Target, a radical SAM core domain-containing protein from Saccharolobus shibatae: MIIKSKIILKIELSKFFLYVTDNCNLLCEHCIYKPNIISGKLHKREIPLETALKLIYTFRKLGAIKLSILGGEPTLYGITNEWRDLLTLIYAAKKVYNYRYVRIVTNGLLIDKLLDKEEFKLLDEISFSIDGPTPEIHDKLRGRGTFKISVNNLIQSIKKRL

Starting design, an 85-residue minibinder: MSERWYRVGGELVDRDNGESAELTVVNDDLTAEEFVEVFRAARRAVRRALREASGAESPEEVSRRALRAFRREGRRLLREILRRR

A model of the two together, with the target as the first chain:
């Protein structure tokens, strides 16, 4: 069956998404955690590093080639211990488990503190969450002063609400 | 206190047309093992849908039906696991 063979070859695992924390330093209008924050159900939890490593390994073996590191704000993952958990996760994904593309999706507020970390430099992409073309639109959705993007990206001054 | 809460997702992509289906747990508690089991079962639903393909269906129709089966089975199993809590 030629059609069946073509479909099997074409539908494949591509990305694994890992939400490493439900903690965030913003309260966004469309945040998946907002109902839990408002209702008091948010627990400000982080995935244990050992479990995160097992998951990304398992999904790599299942055929995932891209990893997206997400969460509430993933740059809060392991922040109390100088980002040990986040940096270990990035290193393992890229250098131990051999993911071909590793990215982080972030509000960008803490990126400047991470850019000089050797493991952080292994990321293939730092995706900044920007909602709309102006500071007024973005800041309404994500909070005052959040349009700003830090270090190494020539951040639009118009992204900062003043 | 044991941290059982995880939010994870996996995405299947049809490489020819870029259509995708993902299974994500965002507001529910699962163990890592539970999510892997659900994801594998949802992938088996894709394989079933592909085996049931007929010559009357276009490749795009088969692909969409398979991706819908992935989502449907994944959500069904997630609901079953969460109902037991």
């Amino acid at each position: 069956m030629i059609i069946k063979s073509k479909i099997i070859l074409k539908i494949e695992l591509s990305k694994f998404f890992l939400y490493v924390t439900d903690n965030c330093n913003l309260l966004c209008e469309h945040c998946i955690y907002k109902p839990n924050i408002i209702s008091g159900k948010l627990h400000k939890r982080e995935i244990p590093l050992e479990t995160a490593l097992k998951l990304i390994y398992t999904f790599r073996k299942l055929g995932a080639i891209k990893l997206s590191i997400l969460g509430g704000e993933p740059t809060l993952y392991g922040i109390t211990n100088e980002w040990r958990d986040l940096l270990t996760l990035i290193y393992a994904a890229k250098k131990v488990y051999n993911y071909r593309y590793v990215r982080i999706v972030t509000n960008g507020l803490l990126i400047d503190k991470l850019l000089d970390k050797e493991e952080f430099k292994l990321l293939d992409e730092i995706s900044f969450s920007i909602d709309g073309p102006t500071p007024e639109i973005h800041d309404k959705l994500r909070g005052r002063g959040t349009f700003k993007i830090s270090v190494n990206n020539l951040i639009q001054s118009i992204k900062k609400r003043l | 206190m044991s941290e059982r809460w995880y939010r994870v997702g996996g995405e299947l992509v049809d490489r020819d047309n870029g259509e995708s289906a993902e299974l994500t747990v965002v507001n529910d508690d699962l163990t890592a093992e539970e999510f892997v089991e659900v994801f594998r079962a949802a992938r088996r639903a894709v394989r079933r849908a592909l085996r049931e393909a007929s010559g009357a269906e276009s490749p795009e129709e088969v692909s969409r039906r398979a991706l819908r089966a992935f989502r449907r089975e994944g959500r069904r199993l997630l609901r079953e696991i969460l109902r037991r809590r």

The site comprised a target strand running from I11 to Y19, the loops around it, and a helix bearing K54, L55, T58 and F59. The binder's first strand paired with the target strand through backbone hydrogen bonds, while its first helix covered hydrophobic side chains on both the strand and the helix. All structures and binding changes described here came from a computational model, and none was observed experimentally.

Each variant was built on the incumbent, the best design up to that point, and compared with it. Substitutions always refer to the binder.

The first variant, G9K with N27Q and F39I, was strongly disfavored by the calculation. No reliable bound structure emerged. In the starting design, binder G9 had hydrogen-bonded to the backbone of target F17, and binder F39 had rested against target L13 and F59; binder N27 was peripheral. A lysine may have crowded the paired strands, or isoleucine may have underfilled the phenylalanine's space, but the effects could not be separated.

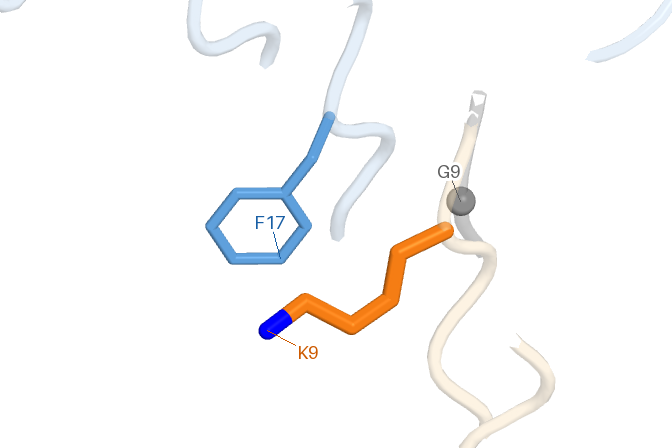
G9K beside target F17, with the old side chain in gray, the new one in orange and target residues in blue. Dashes in these pictures mark polar contacts in a single prediction; the description keeps to bonds found in a majority of the models.

E11Y, V36M and V62I together were predicted to be highly deleterious. Again the model could not place the binder with confidence. Binder E11 had paired with the backbone of target S14 and K15, binder V36 had touched target T58, and binder V62 had no consistent partner. Extra bulk at either contacting position was a possible cause.

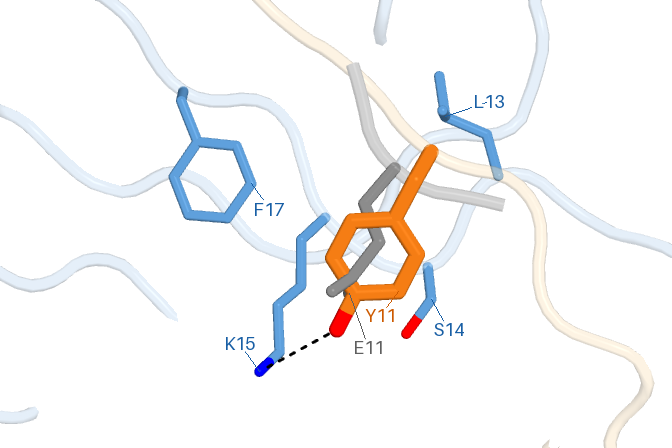
E11Y with target L13, S14, K15 and F17.

The calculation favored R7K combined with A32P. Binder K7 kept the arginine's backbone bond and side-chain contact with target Y19, and binder P32 met target L55 as alanine had. Elsewhere, binder W5 reached target Y19, while contacts with target P48 and K15 lapsed. These shifts did not clearly explain the gain, although proline can stabilize the start of a helix. Both substitutions entered the incumbent.

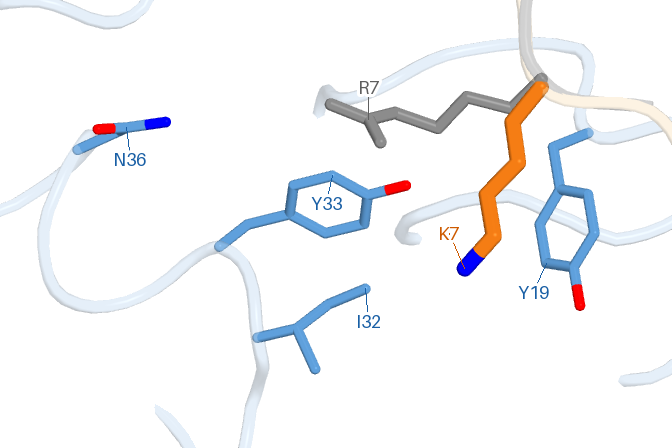
R7K with target Y19, I32, Y33 and N36.

R15A was predicted to be deleterious. Alanine preserved the backbone bond to target K10 and touched that residue, but the arginine's salt bridge and packing with target E12 disappeared, as did a contact between binder V62 and target I7. A methyl group was probably too short to replace what the long side chain had offered at this end of the strand.

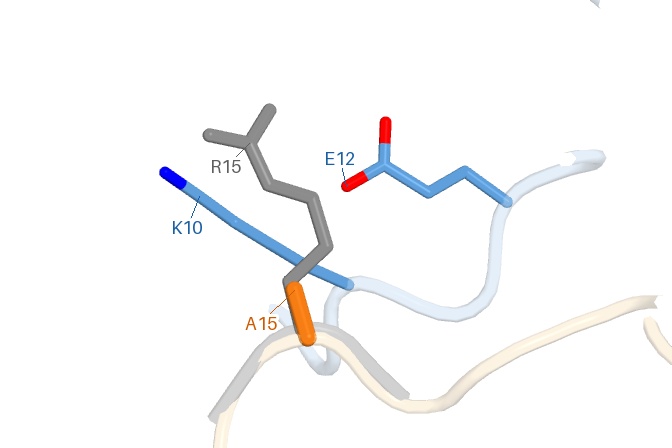
R15A with target K10 and E12.

For G10A, the prediction was beneficial. The glycine had only grazed target K15 and F17, whereas the alanine's methyl group reached target F59. Binder V36 also gained a contact with target F59, and binder F39 with target L62. The methyl likely filled a small hydrophobic gap, and alanine may also have stiffened the strand. G10A was carried forward.

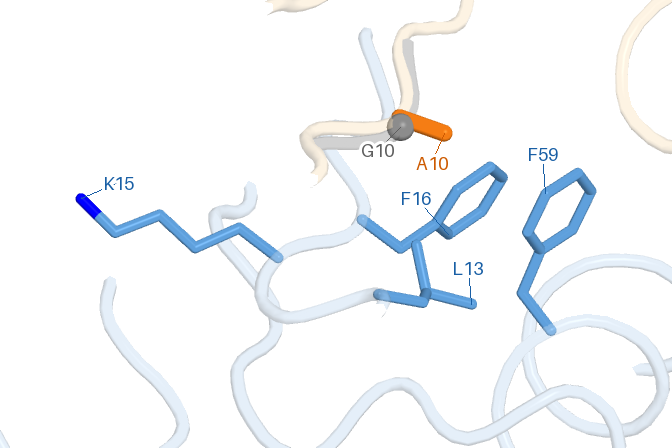
G10A with target L13, K15, F16 and F59.

A variant carrying W5D, K7R and V8I was disfavored by the calculation. Binder W5 had lain against target T21, D22 and R45, but aspartate merely brushed target Y33. Binder R7 engaged target Y19 just as lysine had, and binder I8 added target L55 to the existing contact with target F16. Loss of the broad indole surface seemed the likeliest cost, though it was not tested alone.

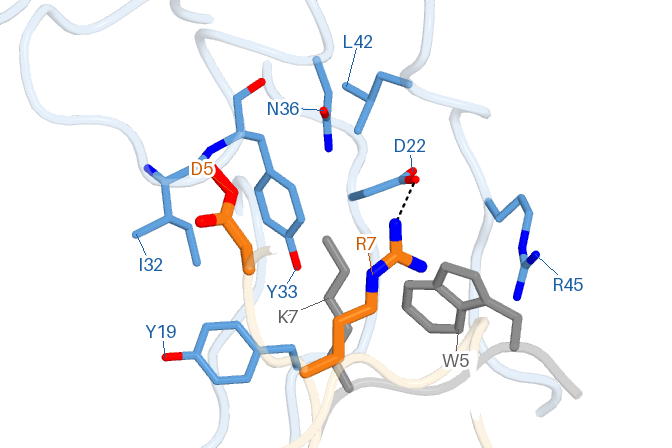
W5D and K7R, with the old binder laid onto the new pose, near target Y19, D22, I32, Y33, N36, L42 and R45.

P59W came out as deleterious in the prediction. The proline, in the binder's second helix, had made no lasting target contact, and tryptophan reached target K10 and I11. That added contact did not account for the result. Removing the proline may have unsettled the helix, or the large ring may have fitted poorly.

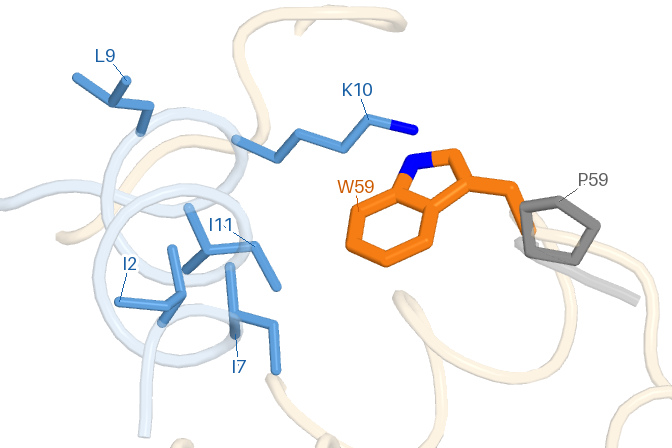
P59W with target I2, I7, L9, K10 and I11.

L12M, R15E and D28G were jointly predicted to be beneficial. Binder M12 covered target I11, E12 and L13, as leucine had. The charge reversal at binder position 15 exchanged a salt bridge with target E12 for one with target K10, keeping the backbone bond, while D28G gave up a salt bridge with target R45.

The binder's N-terminal loop also settled differently: S2 hydrogen-bonded to target K54, E3 touched target P48, and W5 bonded to the backbone of target Y19. Binder K7 lost its own backbone bond to that tyrosine, and binder F39 drew away from target L13 and L62. No single substitution could be credited, and all three joined the incumbent.

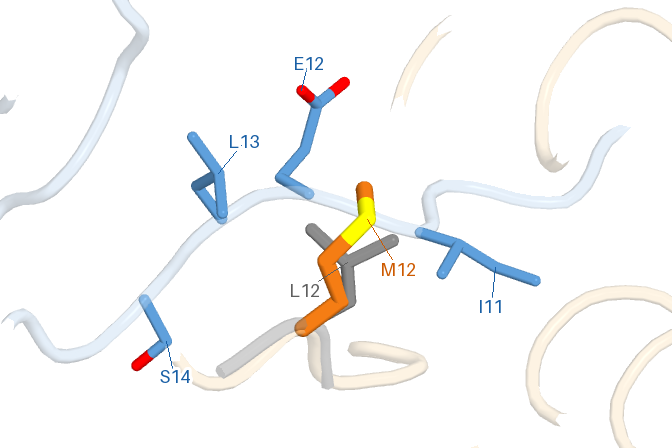
L12M with target I11, E12, L13 and S14.

The calculation strongly disfavored E3L with A10K and A53K. It yielded no dependable complex. Binder E3 had touched target P48 and T51, and binder A53 had scarcely reached target S5. A10K was the main suspect, since a long, charged side chain would be hard to accommodate where a methyl group had met target F59, but the other two could have contributed.

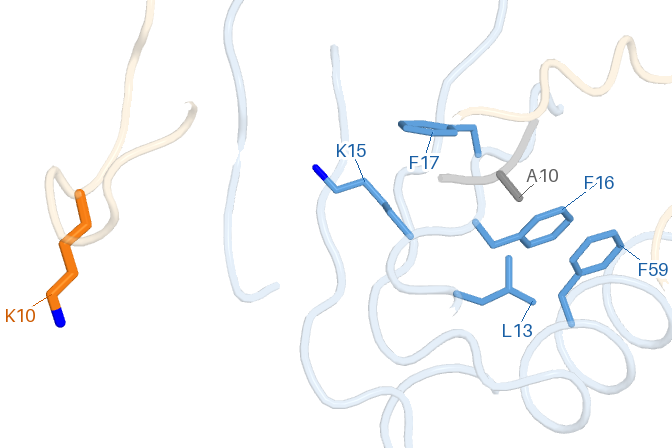
A10K, with the variant laid onto the earlier design's pose, near target L13, K15, F16, F17 and F59.

V46F alone was predicted to be severely deleterious. Phenylalanine still touched target I11, and binder E11 gained a salt bridge with target K15. However, binder E15, V36 and R40 lost their packing against target K10, F59 and L62, respectively. The ring was probably too large for the valine's space and displaced the binder's first helix, loosening contacts several turns away.

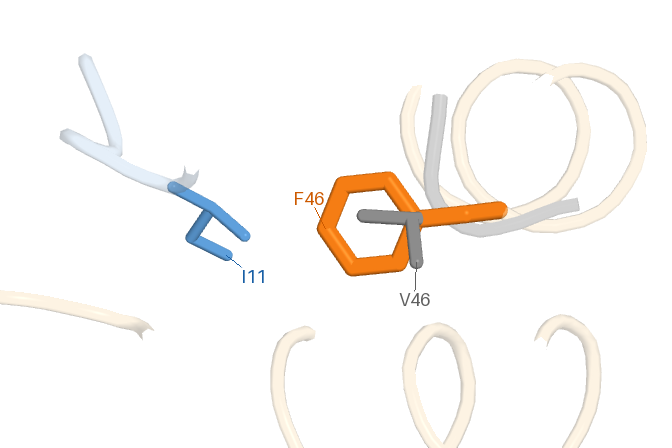
V46F beside target I11.

Pairing E11Q with M12L was disfavored by the calculation. Binder Q11 retained the backbone bonds to target S14 and K15 and added side-chain contact with the latter, and binder L12 had the same partners as methionine. The losses lay elsewhere, in the hydrogen bond from binder S2 to target K54 and the salt bridge from binder R47 to target E12. Local contacts left the outcome unexplained.

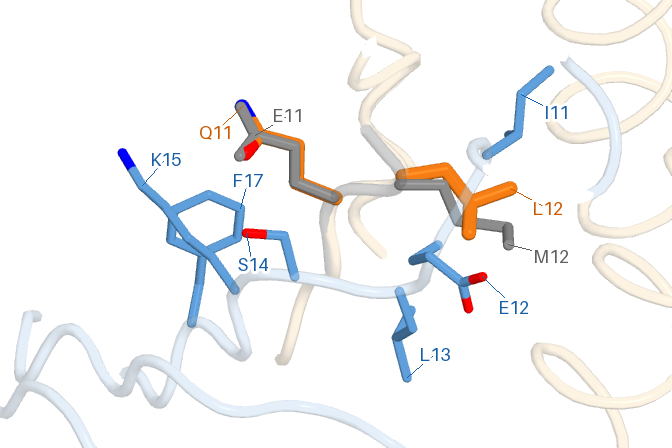
E11Q and M12L with target I11, E12, L13, S14, K15 and F17.

The combination of Y6W, E57K and P59H was predicted to be deleterious. Binder position 6 moved from target D22 and R45 to target I47 and T51. Binder H59 touched target L9, while position 57 stayed out of contact. Binder K7 recovered its backbone bond to target Y19 and binder F39 its contact with target L13, but binder S2 and W5 lost their hydrogen bonds. The larger ring may have rearranged the N-terminal loop, though replacing the proline could also have been costly.

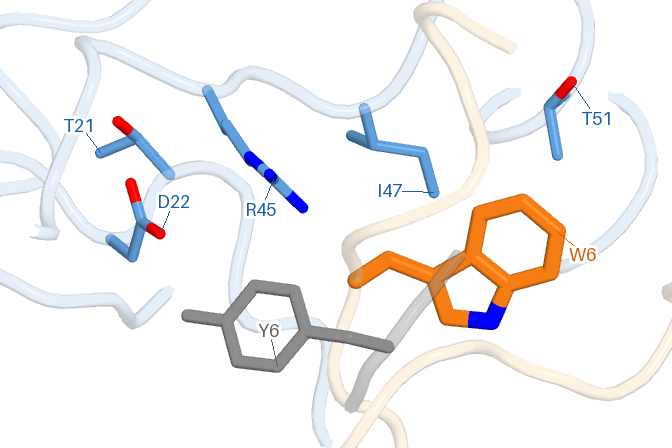
Y6W with target T21, D22, R45, I47 and T51.

The calculation disfavored W5Y together with P32A. Tyrosine kept target R45 and I47 but lost the tryptophan's contact with target E46 and its hydrogen bond to the backbone of target Y19. Binder P32 had by now been touching target T51, K54 and L55, and alanine reached only the last. Both smaller residues thus covered less of the target, which plausibly outweighed the contacts regained nearby.

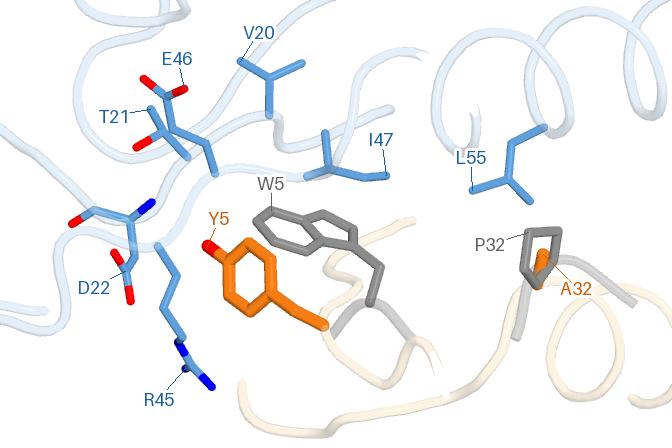
W5Y and P32A with target V20, T21, D22, R45, E46, I47 and L55.

W5D, K7R and V8I, now applied to the newer incumbent, were predicted to be deleterious. Binder D5 lost the tryptophan's interactions and sat near the like charge of target D22. Binder R7 restored the backbone bond to target Y19, and binder I8 again reached target L55. As before, the missing indole was the most plausible cause, here perhaps compounded by repulsion.

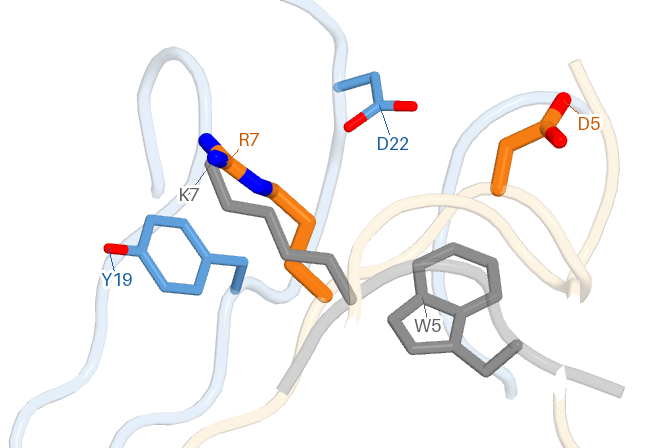
W5D and K7R, with the old binder laid onto the new pose, near target Y19 and D22.

S2N, E3K and E15Q were predicted to be neutral as a set. Binder N2 lacked the serine's hydrogen bond to target K54, and both it and binder K3 only skimmed target T51. Binder Q15 kept the backbone bond and packing with target K10 without the salt bridge. Unless opposing effects cancelled, neither that salt bridge nor the serine's bond was essential. The incumbent was retained.

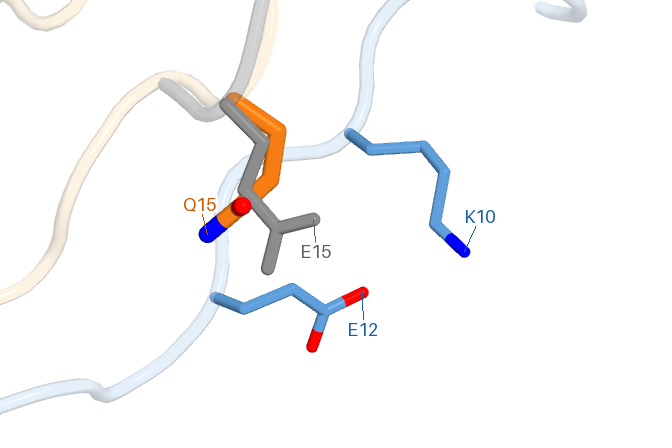
E15Q with target K10 and E12.

The best design overall carried R7K, G10A, L12M, R15E, D28G and A32P. It had a confidently modelled interface and was predicted to bind far better than the start.

Final design: MSERWYKVGAEMVDEDNGESAELTVVNGDLTPEEFVEVFRAARRAVRRALREASGAESPEEVSRRALRAFRREGRRLLREILRRR

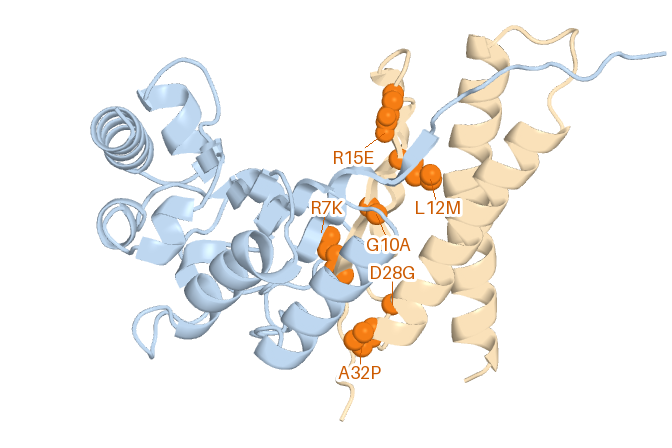
The final complex, with the target in pale blue, the binder in pale orange and the side chains that differ from the start as orange spheres.

Overall, the predictions favored a binder strand paired with the target backbone from K10 to F17, through binder positions 9, 11, 13 and 15, beside a closely fitted hydrophobic surface. The clearest size preferences were alanine at binder position 10, against target F59, and valine over phenylalanine at binder position 46, against target I11. Binder F35, V36 and F39 completed the cover over target F59. Binder position 15 appeared to prefer a long polar side chain to alanine, with charge less important.

Evidence from combined substitutions also supported binder W5 against the target's R45 to I47 loop, binder P32 against the target helix and, more tentatively, binder M12 over target I11 to L13. The predictions argued against a large ring at binder position 46 or replacing binder P59 and, less directly, against lysine at binder positions 9 or 10 and an acidic residue at position 5, near target D22.